Biochemist: The target is pyroglutamyl-peptidase I from Methylocapsa palsarum: MAERLQANLTGSSPIRILVTGFGSFPGVPQNPTARLVAALARQRARFVRLGVDLHLCVLPVTYFGAPETMEALISSLRPHAVLHFGYAVRRRAVCVETRALNHASVLRADANGSSPSRASIDEAPFVAVSALPYRRIAVSFRRAGLKSAVSIDAGDYVCNHIFLRSLMAMKTGAAGFVHIPPVRRAGQQRSALPSHRPDFETVGRAAFFAILETARSLRAAHARPPGLDPRAQGA

The starting binder is a nanobody: EVQLVESGGGLVQAGGSLRLFCAASGFAVSSYPMAWLRQAPGKRREWVALILRSGSTYYADSVKDRFTISRDNAKNTVSLQMNSLKPEDTAIYFCARSRGAKFDLWGQGTQVTVSS

Folding the sequences together gives this model.
Amino acid sequence: MAERLQANLTGSSPIRILVTGFGSFPGVPQNPTARLVAALARQRARFVRLGVDLHLCVLPVTYFGAPETMEALISSLRPHAVLHFGYAVRRRAVCVETRALNHASVLRADANGSSPSRASIDEAPFVAVSALPYRRIAVSFRRAGLKSAVSIDAGDYVCNHIFLRSLMAMKTGAAGFVHIPPVRRAGQQRSALPSHRPDFETVGRAAFFAILETARSLRAAHARPPGLDPRAQGA
Amino acid sequence: EVQLVESGGGLVQAGGSLRLFCAASGFAVSSYPMAWLRQAPGKRREWVALILRSGSTYYADSVKDRFTISRDNAKNTVSLQMNSLKPEDTAIYFCARSRGAKFDLWGQGTQVTVSS
């Protein structure tokens, strides 16, 4: 049984997944999601063996340039899913976003010092909902020992902006966004107090399995018999 | 007026090399992601290579390590160096600009024919 399930996961055409992290921005000179992308790149052979064609990019935290870069990657690679990993300084858990809002703050500058000129991001609906299995992804983070929850508020900054643009570019709606909380610094053994900050290795391991869960869900949806399509599973 | 014009195509023997050029007018190639795509007879158009605004490059698996996309901002051109050519590389090659999650501007294409 287990060996046959693993063979089914890897026994057909690879599932292409574009995974992004982000670079530095004001107040965050070292974004842990850029480090996460580097760590995932070292796991590429494992992903290939598991039937995942993993594509990686570190996006700048910019309103002008980063969306165009992400859209060009989507157009060129034609991934089956896009999964963004963003850093959320104020969050205390891994938050798997369910939706993006067509709204941006005009007050907060990006890494280039630019702000949106208007509150509306696109000619899209006010809300765009992810078709990825965000509840199962949140469970995969919890199984890895991280506090994790789904979230309905991706914010009004660059992360939400990119998420919306990805949802619009991915006609299937197969784009997701995971906000990771502050990560324990390398060599931080002197935290004498209980800390909800995960270590980086745990986040990296959890991200690996979240990518596999995404691939598994896409493969299962493709194999489903007609007439039994559970399109609402992520809702 | 914005325009892309490809050149440098031709007939080459298998194992040979060829360099394609894409000249842009009406916009700066450094301001957009730029791509090469190709279409073989009877097949759908397929993506070959991408260069981002940052200069980062990406390649289709079928051409990886044989083809190199590059950009010359002073001449306002994008080029594709094609080495170790195979008969399977025979196609019309198109230069395209990426905008809004699609390729919104295309050249007319240049024919590459690789003989065995």

How does it sit?

Structural biologist: Mainly against a target helix. Counting sequentially along each chain, the binder's Pro33 in CDR1, Leu50, Leu52 and Tyr58 in CDR2, and framework Trp47 cover the target's Thr69, Ala72, Leu73, Ser76 and Leu77. From CDR3, Ser98, Ala101, Lys102 and Phe103 meet the target around Glu71, Ala72 and Ser75. All structures and outcomes here are computed from models of the interface, not measured.

Biochemist: What happens with Tyr58 to Val, Gly100 to Pro and Lys102 to Val in the binder?

Structural biologist: The combination is predicted to be strongly deleterious, with no reliable placement on the target. Tyr58 loses the ring that covers the target's Leu73, and proline restricts the backbone near its Glu71, but the causes cannot be separated.

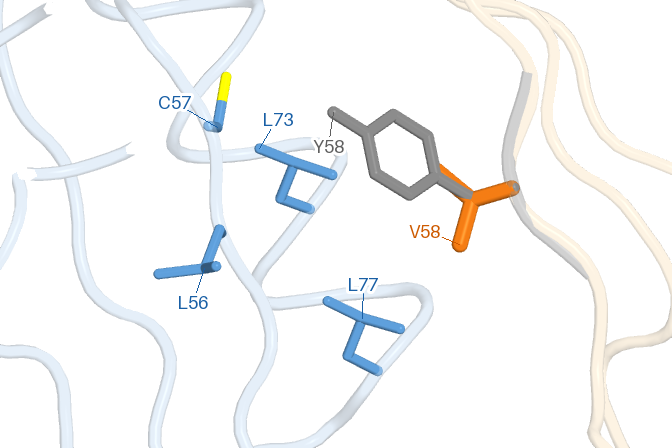
Tyr58 to Val, overlaid on the parent pose, with the old side chain gray, the new one orange and the target's Leu56, Cys57, Leu73 and Leu77 blue. Each close-up shows one of several predicted models, with close polar atoms joined by dashes; the text goes by what most predictions agree on, which may be fewer bonds.

Biochemist: And Tyr58 to Ser with Ser98 to Asn?

Structural biologist: Also predicted to be strongly deleterious, with no settled pose. Serine offers the target's Leu73 little hydrophobic surface, and asparagine adds polar bulk by its Ala72. Either could be responsible.

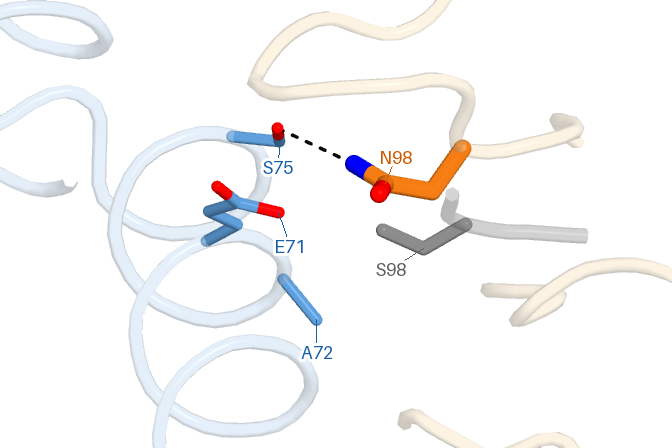
Ser98 to Asn, with the target's Glu71, Ala72 and Ser75.

Biochemist: What about Pro33 to Val with Gly100 to Tyr?

Structural biologist: A large deleterious effect is predicted, and the docking becomes uncertain. Pro33 rests on the target's Ala72 and Gly100 only grazes its Glu71, so altered CDR1 shape or added CDR3 bulk might spoil the fit.

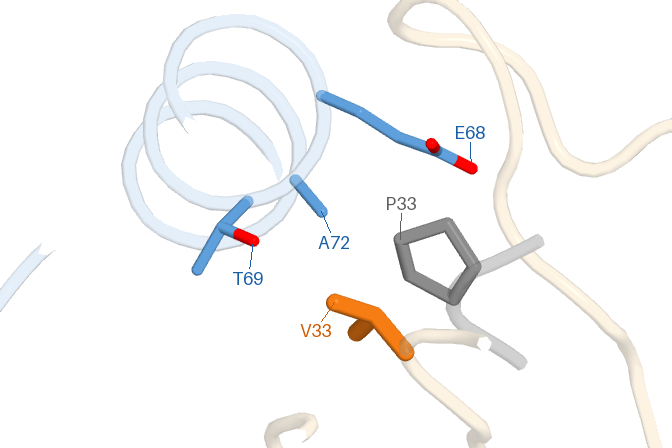
Pro33 to Val, with the target's Glu68, Thr69 and Ala72.

Biochemist: Ala101 to Gly alone?

Structural biologist: That is predicted to be plainly deleterious. Alanine touches the target's Glu71 and Ala169, and its backbone hydrogen-bonds to Ser75. Glycine merely brushes Glu71 and Ser75, the pose shifts, and the binder's Ser98 leaves the target's Ala72. The methyl group probably helps seat the loop.

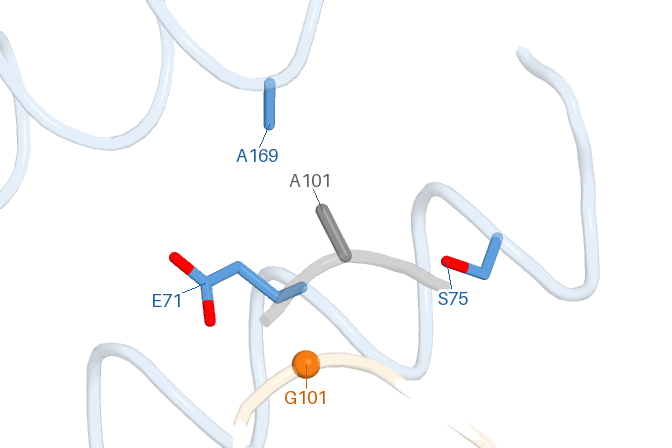
Ala101 to Gly, with the target's Glu71, Ser75 and Ala169.

Biochemist: How does Gly100 to Pro fare with Phe103 to Tyr?

Structural biologist: The pair is predicted to be severely deleterious, leaving no dependable pose. Proline may distort CDR3, or the hydroxyl may fit poorly where Phe103 meets the target's Ser75.

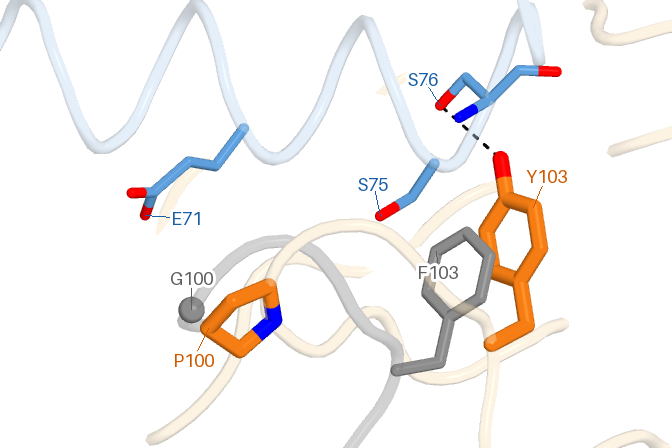
Phe103 to Tyr and Gly100 to Pro, with the target's Glu71, Ser75 and Ser76.

Biochemist: Take Leu50 to Tyr, Tyr58 to Met and Ser98 to Asn.

Structural biologist: Together they are predicted to be highly deleterious, and the binder finds no clear position. All the original residues touch the target's Ala72 or Leu73, so that nonpolar patch is reshaped from several sides, with no single mutation to blame.

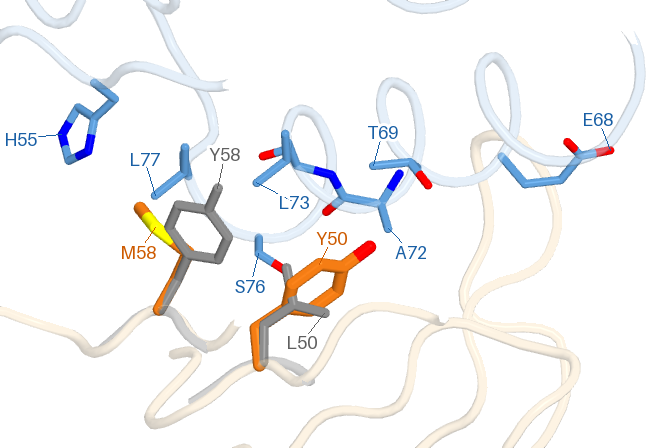
Leu50 to Tyr and Tyr58 to Met, overlaid on the parent pose, with the target's Ala72, Leu73 and neighbors.

Biochemist: Pro33 to Leu by itself?

Structural biologist: It is predicted to be strongly deleterious, with no trustworthy complex. Leucine is also nonpolar, so proline's compactness or rigidity against the target's Ala72 probably matters.

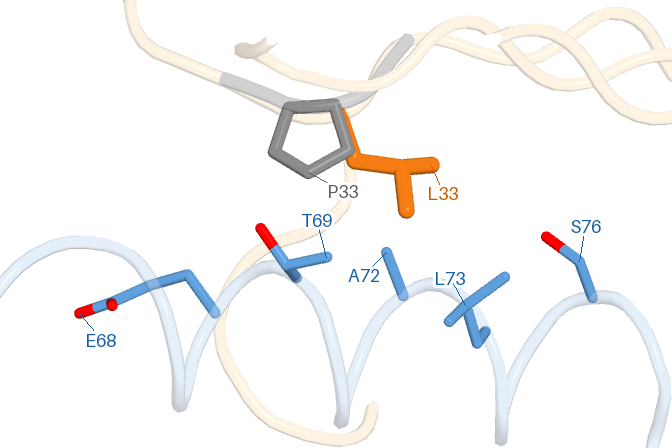
Pro33 to Leu, overlaid on the parent pose, with the target's Glu68, Thr69, Ala72, Leu73 and Ser76.

Biochemist: What does Ser98 to Pro do?

Structural biologist: This mutation is predicted to be plainly beneficial and enters the parent sequence. Proline keeps serine's contact with the target's Ala72, while the binder's Ala101 and Lys102 lose their backbone hydrogen bonds to the target's Ser75. The contacts don't explain the gain, though extra nonpolar surface might suit alanine's methyl group.

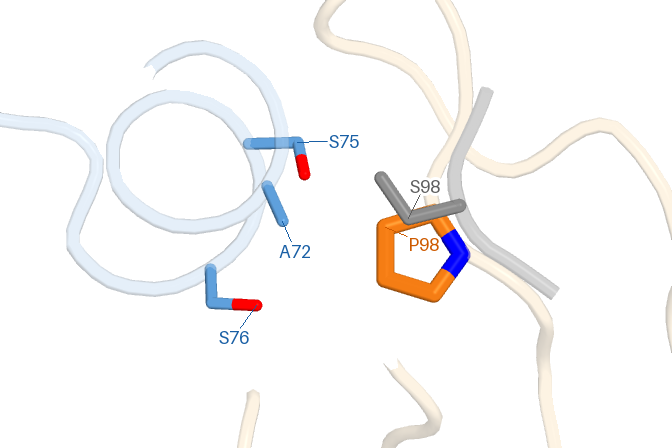
Ser98 to Pro, with the target's Ala72, Ser75 and Ser76.

Biochemist: From that parent sequence, Phe103 to Gln?

Structural biologist: The change is predicted to be strongly deleterious. Phenylalanine lies against the target's Ser75, whereas glutamine makes no lasting contact and the pose shifts. The ring seems to support this particular arrangement.

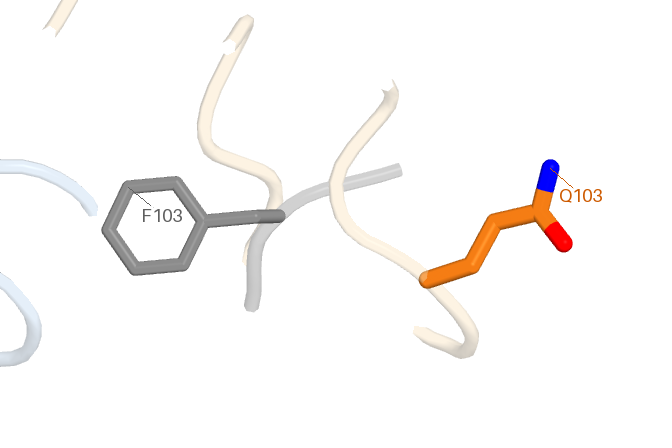
Phe103 to Gln, with the old binder overlaid on the new pose and no target residue near enough to draw.

Biochemist: Pro98 to Thr with Lys102 to Arg?

Structural biologist: This design is predicted to be neutral, so the parent sequence stays. Thr98 only skims the target's Ala72 and Ser75, a lighter touch on Ala72 than proline's. Arginine keeps lysine's charge and its marginal contact with Ser75.

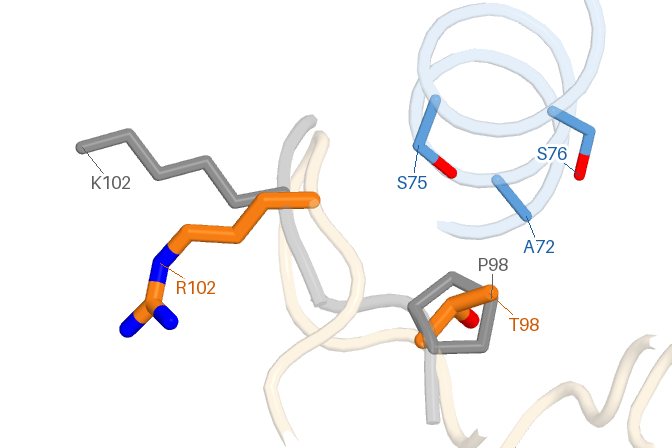
Pro98 to Thr and Lys102 to Arg, with the target's Ala72, Ser75 and Ser76.

Biochemist: Ala35 to Met with Leu50 to Met?

Structural biologist: A strongly deleterious result is predicted, without a credible pose. Ala35 in CDR1 just reaches the target's Ser76, while Leu50 covers its Ala72, Leu73 and Ser76. Longer side chains may crowd the helix, although neither mutation is isolated.

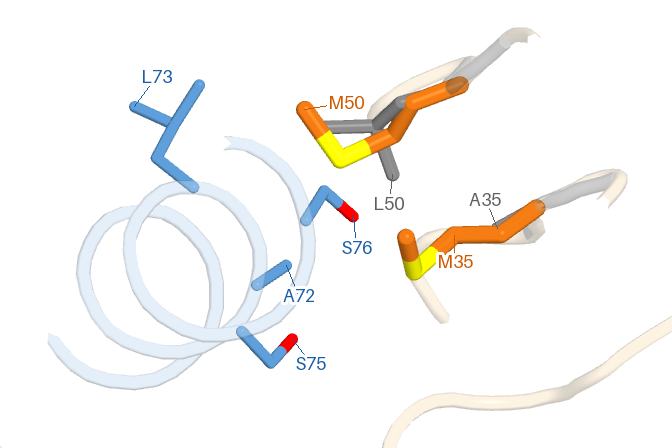
Leu50 to Met and Ala35 to Met, overlaid on the parent pose, with the target's Ala72, Leu73, Ser75 and Ser76.

Biochemist: What of Tyr59 to Phe, Pro98 to Thr and Phe103 to Gln together?

Structural biologist: They are predicted to be strongly beneficial, and all are carried forward. Position 59 in CDR2 makes no steady contact either way, Thr98 rests on the target's Ala72, and Gln103 gives up the Ser75 contact.

The pose shifts. The binder's Leu52 gains the target's Leu73, Tyr58 gains Leu77, and framework Asp61 forms a salt bridge with the target's Arg16. Meanwhile Pro33 leaves Ala72, and Leu50 leaves Ala72 and Leu73. Since Gln103 alone is deleterious, the gain probably comes from how the combination reseats the binder.

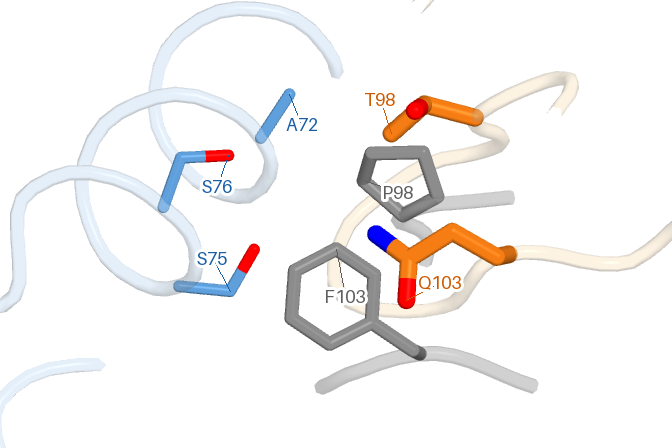
Pro98 to Thr and Phe103 to Gln, with the target's Ala72, Ser75 and Ser76.

Biochemist: In CDR2, Leu52 to Ile with Arg53 to Gln?

Structural biologist: The pair is predicted to be plainly beneficial and joins the parent sequence. Ile52 keeps the target's Thr69 but releases Leu73. Gln53 hydrogen-bonds to Thr69, replacing arginine's bond to the target's Gly65 backbone. The binder's Pro33 and Leu50 regain Ala72 and Leu73 respectively, though its Lys64 loses a salt bridge to the target's Asp53. The loop may fit the helix better, but neither mutation can be credited alone.

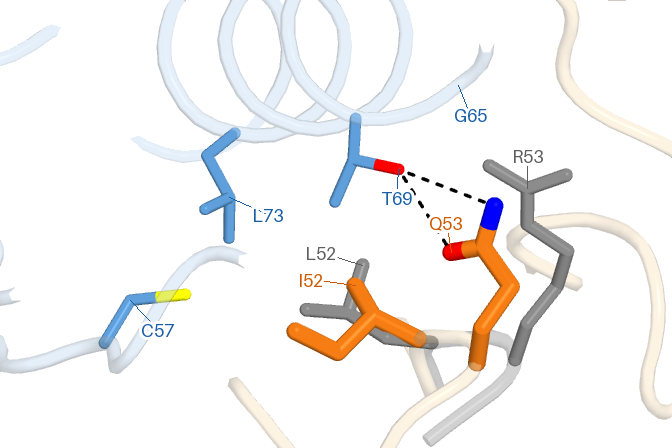
Leu52 to Ile and Arg53 to Gln, with the target's Cys57, Gly65, Thr69 and Leu73.

Biochemist: And Leu50 to Arg?

Structural biologist: That is predicted to be severely deleterious, and no reliable pose emerges. A long, charged side chain probably cannot replace leucine's hydrophobic contact with the target's Leu73.

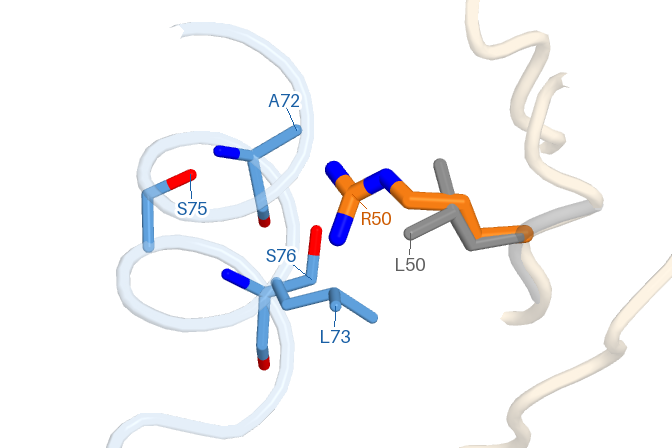
Leu50 to Arg, overlaid on the parent pose, with the target's Ala72, Leu73, Ser75 and Ser76.

Biochemist: Ile52 to Glu?

Structural biologist: The effect is predicted to be strongly deleterious. The binder adopts a different pose, where glutamate forms a salt bridge with the target's Arg99 and touches its Val129. The original site by Thr69 apparently prefers a nonpolar side chain.

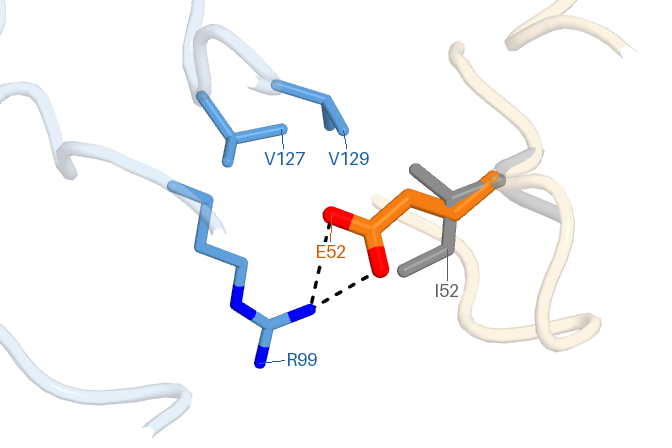
Ile52 to Glu, with the old binder overlaid on the new pose and the target's Arg99, Val127 and Val129.

Biochemist: Gly100 to Arg?

Structural biologist: Here the mutation is predicted to be highly deleterious. Glycine makes a backbone-to-backbone hydrogen bond with the target's Ala72, whereas arginine brings its charge near the target's Arg165. The binder's Ala101 loses its hydrogen bond to Ser75, despite gaining contact with Glu71, as Leu50 does with Ala72. Repulsion and bulk are both plausible causes.

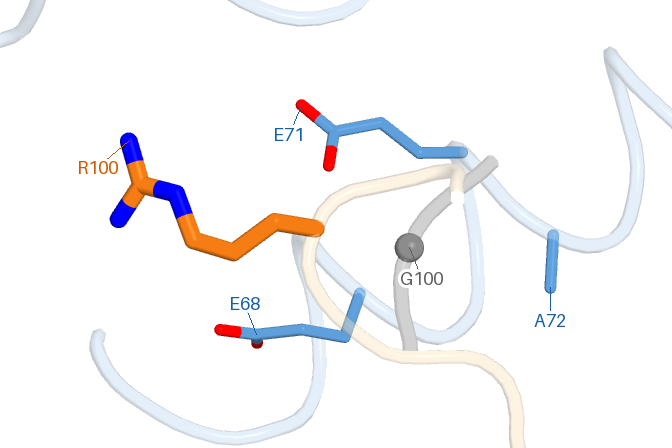
Gly100 to Arg, with the target's Glu68, Glu71 and Ala72.

Biochemist: Which design comes out best overall?

Structural biologist: The one carrying Leu52 to Ile, Arg53 to Gln, Tyr59 to Phe, Ser98 to Thr and Phe103 to Gln. It is predicted to be far better than the start, with a confidently modelled interface: EVQLVESGGGLVQAGGSLRLFCAASGFAVSSYPMAWLRQAPGKRREWVALIIQSGSTYFADSVKDRFTISRDNAKNTVSLQMNSLKPEDTAIYFCARTRGAKQDLWGQGTQVTVSS

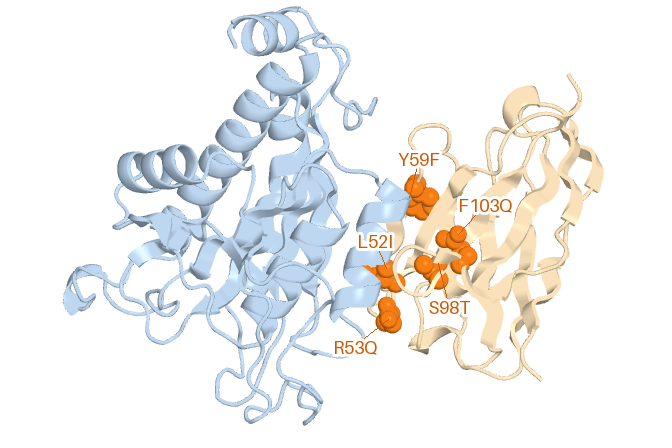
The final complex, with the target pale blue, the binder pale orange and side chains differing from the start as orange spheres.

Biochemist: So what does this target want from a binder?

Structural biologist: The predictions favor nonpolar cover for its helix: the binder's Trp47 on Ser76 and Leu77, Leu50 on Leu73, Ile52 on Thr69, and Tyr58 on Leu73 and Leu77. Against the target's Ala72 they favor compact residues, proline at 33 and threonine or proline at 98. Small Gly100 and Ala101 let the CDR3 backbone hydrogen-bond to Ala72 and Ser75.

Polar contacts complete the model, with the binder's Gln53 bonding to Thr69, Tyr58 to the Leu56 backbone, and Asp61 pairing with Arg16 despite the target's nearby Asp53.

The predictions disfavor charge at binder positions 50 and 52, leucine at 33, arginine at 100 and glycine at 101. Every design replacing Tyr58 fares badly, though always alongside other mutations, and Gln103 is favored only together with Phe59 and Thr98.